Designing an antibody against an arginine-rich site on a UPF0102 protein

How does an antibody get a grip on a surface crowded with arginines? Each one offers a positive charge, several hydrogen bond donors, a flat face and a flexible hydrocarbon stem, so there is more than one way to meet it. That is the problem posed by our target, the UPF0102 protein SynPROS91_01528 from Synechococcales.

The target sequence is: MVESTSSCRVLLPHSQVRGAQAERYVKEILLRHGWRLLEHNWSCRYGEIDLLLTKQSFPNRRLLVVEVKARRRSGLDGWGLAAFHPAKRRRLARTVRCWQAANPWSEDSYFEVVLALVALPVQRHCVRWFRIDELDRVSR

We start from this antibody Fv: VH: EVQLVESGGGLVQPGGSLRLSCAASGFTFSDYDMNWVRQAPGKGLEWVSWINSDSSRIYYADSVKGRFTISRDNAKNSLSLQMNSLRDEDTAVYYCARDIDIDAIYYMDVWGQGTTVTVSS VL: DIQMTQSPSSVSASVGDRVTITCRASQGIGEELAWYQQKPGKAPKFLIYAISNLASGVPSRFSGSGSGTDFTLTISSLQPEDFATYYCLQTLSDPLTFGGGTKVEIK

Every structure and outcome here comes from a computational prediction, and nobody has measured binding. Heavy-chain residues carry the prefix H:, light-chain residues carry L:, and target residues have no prefix. Numbering runs sequentially along each chain.

The site has two parts. One is a turn between strands, from S43 to E48, where R45 lies against H:W50, H:Y59, H:Y106 and L:L96 and pairs with H:D99 and L:D94. The other is a helix bearing R90, R91, R94 and R97, the last two paired with L:E32. We build each variant on the best design so far, our working design, and compare the two.

1. We begin with H:R57H, which is predicted to give a worse binder. The arginine, in CDR-H2, hydrogen bonds to the backbone of C44 and R45. With histidine, the antibody cannot be placed reliably on the target. Histidine is shorter and mostly uncharged, so it may be unable to reach and satisfy those backbone oxygens. We keep arginine.

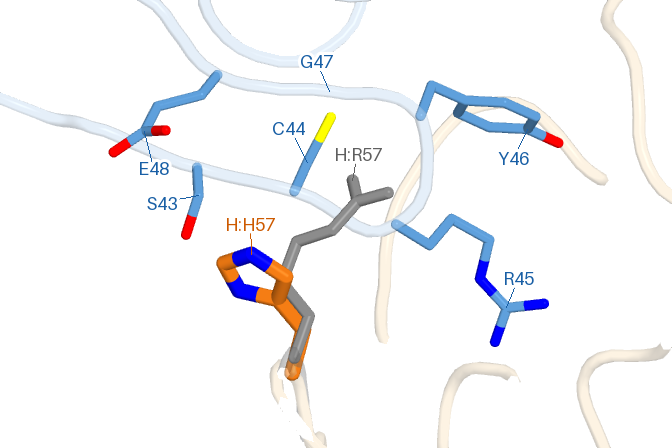
H:R57H beside target residues S43 to E48, with the old side chain in gray, the new one in orange and the target's residues in blue. Throughout, dashed lines are the polar contacts of just the one model drawn; the text follows the consensus of the predictions, so the two can differ.

2. After H:Y59T and L:L92F together, the antibody is expected to hold the target more loosely than the working design does. The CDR-H2 tyrosine hydrogen bonds to S43 and the C44 backbone while resting against C44 and R45. The CDR-L3 leucine touches R97 and A101, and its backbone bonds to R94. The variant has no trustworthy geometry to inspect. Threonine is probably too short to do the tyrosine's work, but this pair alone cannot tell us which change costs more, and we keep neither.

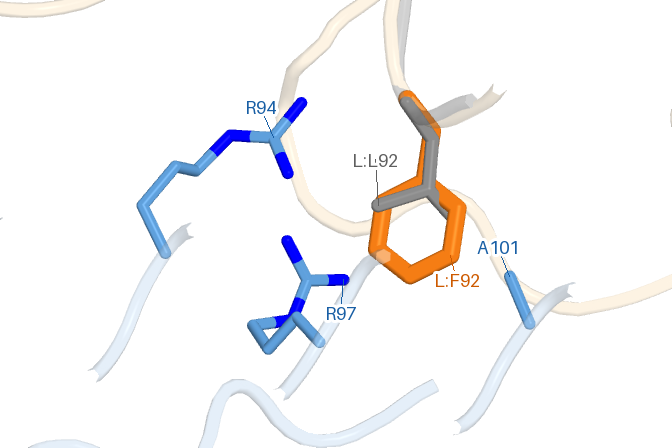
L:L92F near R94, R97 and A101, with the variant laid onto the earlier design's pose.

3. With H:R57Y and L:I29L, predicted binding suffers. We give up the arginine that bonds to the turn's backbone and alter a CDR-L1 residue that only grazes R97. No clear binding arrangement emerges. The histidine result makes the arginine our likelier suspect, although the two changes are not separated. Both are dropped.

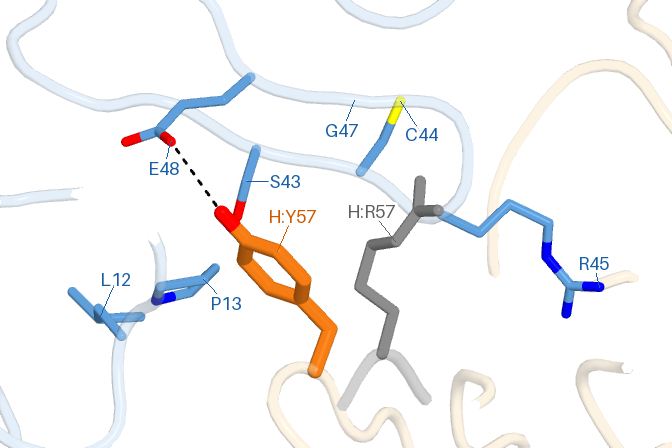
H:R57Y with target residues including S43, C44, R45, G47 and E48.

4. Take L:G30Y: by prediction, a better binder. Glycine in CDR-L1 hardly reaches R97 and S139, whereas tyrosine lies against R97, and neighboring L:E31 gains a salt bridge to that same arginine. A plausible reading is that the ring supplies a surface for the flexible side chain and steadies it near the acid. This becomes the working design.

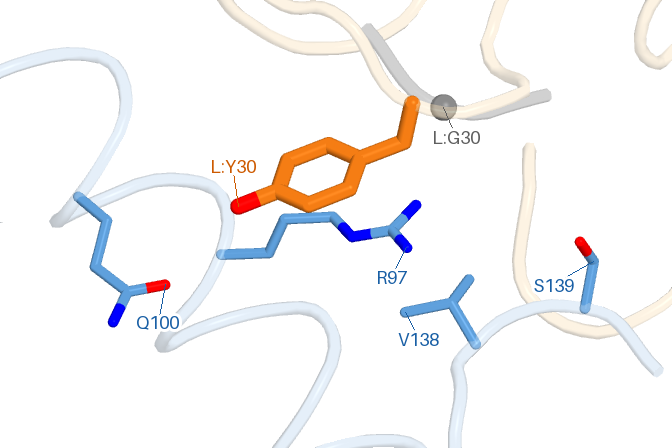
L:G30Y with R97, Q100, V138 and S139.

5. After L:Q27S, the modelled grip is about as tight as that of the working design. This CDR-L1 glutamine hydrogen bonds to the backbone of A101, and serine makes no lasting contact. The bond seems to be worth little, perhaps because water can replace it at the edge of the site. We stay with glutamine.

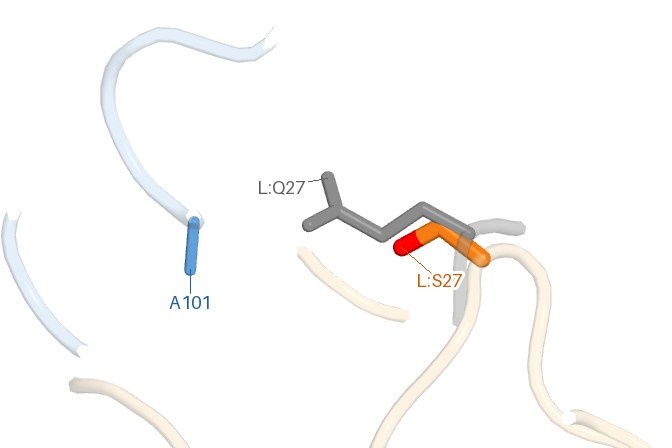
L:Q27S and target residue A101.

6. As for H:R57F, computed binding weakens. Phenylalanine's side chain has no donor to replace the arginine's bonds to the C44 and R45 backbone, and the antibody's position becomes uncertain. Histidine, tyrosine and phenylalanine have now all appeared here in poorer variants, which suggests that a ring is no substitute for a long, charged donor. Arginine remains.

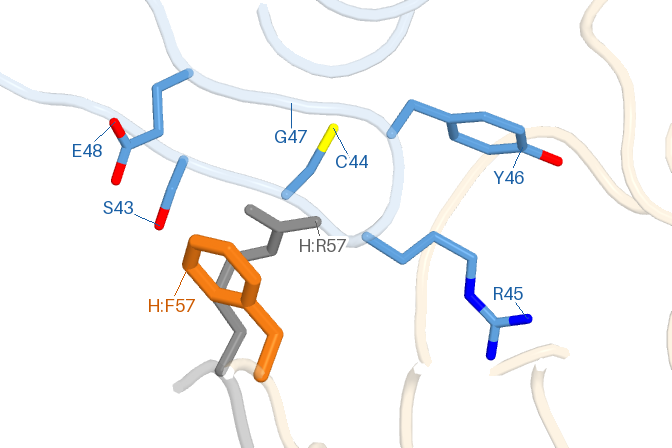
H:R57F beside the target segment S43 to E48.

7. Consider H:W50M: probably a neutral change, according to the prediction. The CDR-H2 tryptophan presses against R45, and methionine does so too. Elsewhere, the backbone of H:A104 gains a hydrogen bond to R94, with no overall benefit. A sizeable nonpolar side chain appears able to support R45 without being aromatic. The working design retains tryptophan.

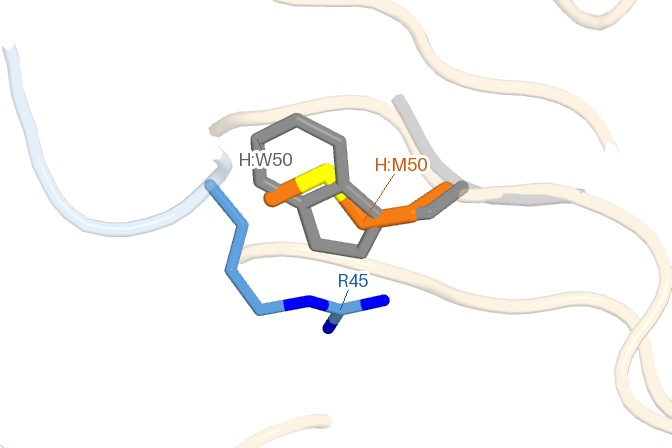
H:W50M and target residue R45.

8. After H:R57K and L:Q27M, the antibody is predicted to hold on more tightly than the working design. Lysine keeps the bond to the C44 backbone and reaches that of G47 in place of R45. Methionine exchanges glutamine's hydrogen bond for nonpolar contact with A101. A flexible, positive donor should suit the turn's backbone oxygens, but this comparison cannot divide the credit. We carry both changes forward.

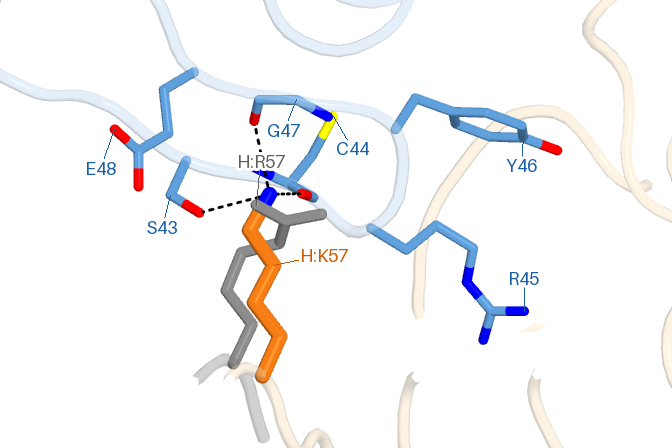
H:R57K with S43, C44, R45, Y46, G47 and E48.

9. In the case of H:W50Q, predicted binding suffers badly. Tryptophan provided a wall for R45, and with glutamine we get no dependable picture of the complex. Recall that methionine, of similar length, was tolerated in the previous working design. The likely trouble is therefore polarity: an amide is costly to bury unless it finds hydrogen bond partners. We keep tryptophan.

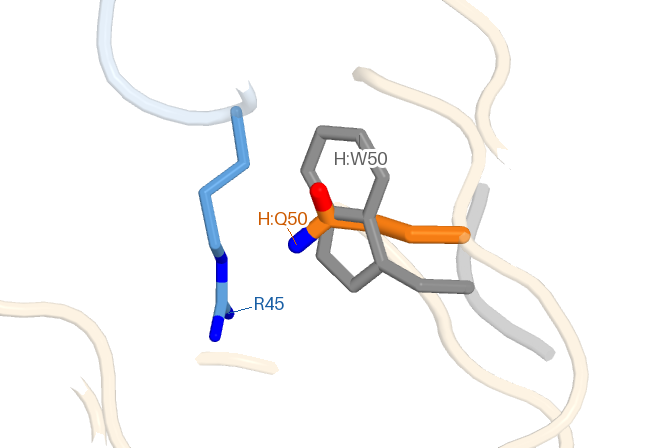
H:W50Q next to R45.

10. Here is L:L92F on its own, a change computed to be roughly neutral. Phenylalanine preserves leucine's contacts with R97 and A101, along with the backbone bond to R94. H:D99 loses its salt bridge to R45 and L:M27 loses touch with A101, yet the overall result hardly moves, which the contacts do not explain. Leucine stays. This also points toward H:Y59T as the liability in variant 2, though the background has since changed.

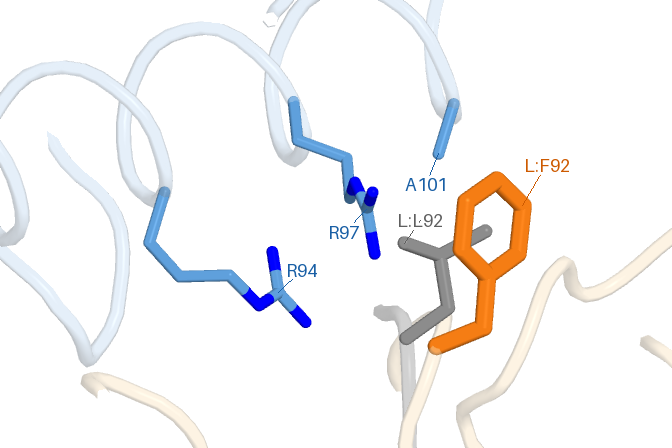
L:L92F with R94, R97 and A101.

11. After L:Y30Q, we have a looser predicted hold than in the working design. Glutamine still lies against R97 and adds a hydrogen bond to it, while H:Y59 gains one to the C44 backbone. However, the salt bridge from L:E31 to R97, which arrived with tyrosine, disappears. The extra hydrogen bonds apparently fail to repay the loss of the ring and that charge pair. Tyrosine stays.

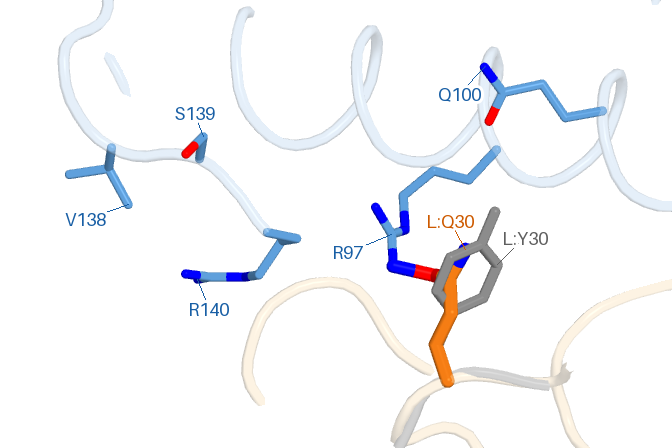
L:Y30Q with R97, Q100 and target residues V138 to R140.

12. With L:T91V and L:P95K, both in CDR-L3, modelled binding improves. The backbone at L:91, previously bonded to R94, now bonds to R45 and Y46 as well. Neither proline nor lysine at L:95 keeps contact with the target. Nearby, the L:S93 backbone gains a bond to R45, and L:D94 trades its R45 salt bridge for contact with C44 and a bond to the R45 backbone. The loop seems to settle differently against the turn. Either change could cause that, since removing a proline frees the backbone, and both enter the working design.

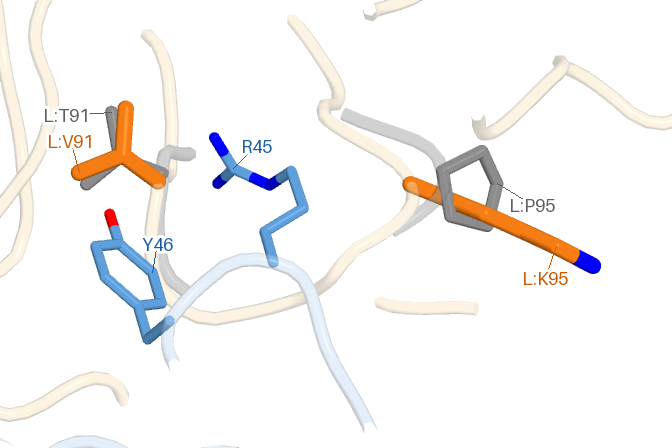
L:T91V and L:P95K with R45 and Y46.

13. Now H:K57I with H:A104D: a far worse binder in the prediction. In the working design, the lysine bonds to S43 and the backbone of C44 and G47, and forms a salt bridge with E48. The CDR-H3 alanine rests against R90. The variant finds no convincing placement. Isoleucine cannot make lysine's polar contacts, and aspartate may fit poorly despite the positive charges nearby, so either could be responsible. We discard both.

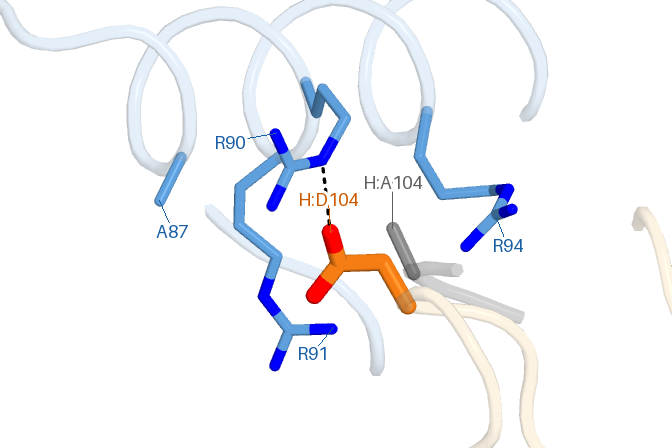
H:A104D with A87, R90, R91 and R94.

14. After L:E32F, the antibody is expected to grip more tightly than the working design. This CDR-L1 glutamate touches R94 and forms salt bridges with R94 and R97, whereas phenylalanine lies against both arginines and Y46. H:K57 gains contact with C44, and the H:D103 backbone bonds to R94. Meanwhile, L:E31 loses its bridge to R97 and L:D94 no longer leans on R45. Why might giving up salt bridges pay? Charged groups must shed water to pair, and a ring may cover this patch at less cost. We adopt the change.

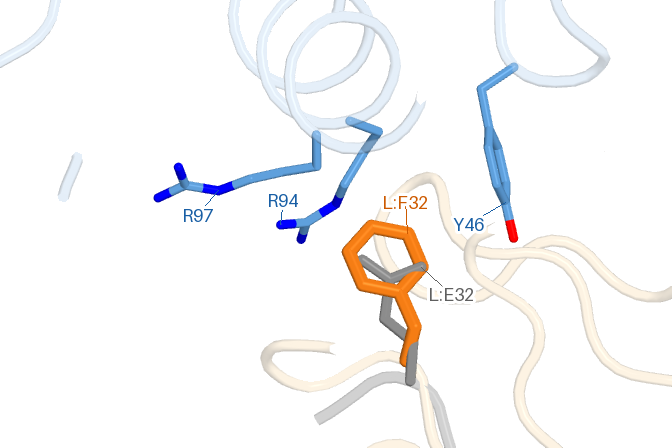
L:E32F with Y46, R94 and R97.

15. As for L:M27Q, predicted binding is essentially unaffected. Methionine's contact with A101 gives way to the original hydrogen bond to its backbone. Together with the serine result, this suggests a tolerant position, and it makes H:R57K the likelier source of the gain in variant 8. We leave methionine in place.

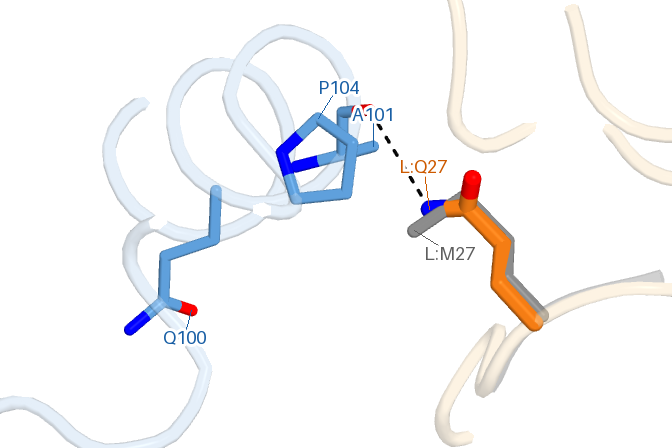
L:M27Q with Q100, A101 and P104.

The best design overall carries H:R57K, L:Q27M, L:G30Y, L:E32F, L:T91V and L:P95K. It is predicted to bind far better than the start, and its interface is modelled with confidence.

Its sequence is: VH: EVQLVESGGGLVQPGGSLRLSCAASGFTFSDYDMNWVRQAPGKGLEWVSWINSDSSKIYYADSVKGRFTISRDNAKNSLSLQMNSLRDEDTAVYYCARDIDIDAIYYMDVWGQGTTVTVSS VL: DIQMTQSPSSVSASVGDRVTITCRASMGIYEFLAWYQQKPGKAPKFLIYAISNLASGVPSRFSGSGSGTDFTLTISSLQPEDFATYYCLQVLSDKLTFGGGTKVEIK

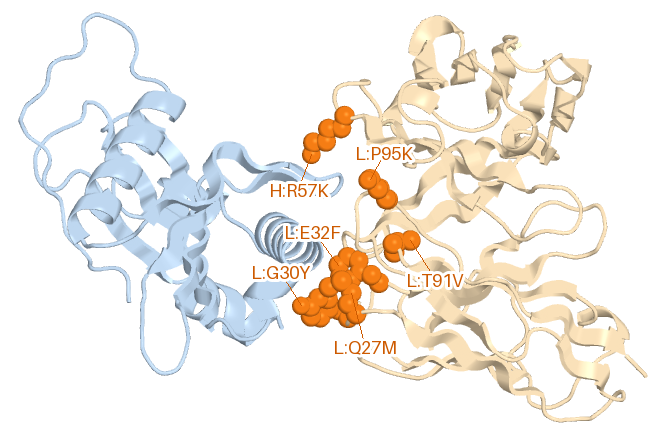
The whole final complex, with the target in pale blue, the antibody in pale orange and the side chains that differ from the start as orange spheres.

So what does this target want? At the turn, the predictions favor a long, positive donor at H:57, probably lysine, and a large nonpolar side chain at H:50, either tryptophan or methionine. H:Y59, H:Y106 and L:L96 complete the enclosure of R45, with H:D99 supplying the countercharge. They also favor L:V91 and L:K95 as a pair, with CDR-L3 bonding to the turn through its backbone.

Along the helix, the predictions favor aromatic rings at L:30 and L:32, laid against the arginines. In the final model, H:D101, H:D103 and L:E31 provide salt bridges around them, although those acids were never varied. There is some freedom at L:27 and L:92.

The choices to avoid, on this computed evidence, are rings at H:57, glutamine at H:50, and glycine or glutamine at L:30. Threonine at H:59, isoleucine at H:57 and aspartate at H:104 are suspect, but each was tried only alongside another change. And we should not assume that the nearest partner for an arginine must be an acid, since at L:32 the predictions prefer a ring.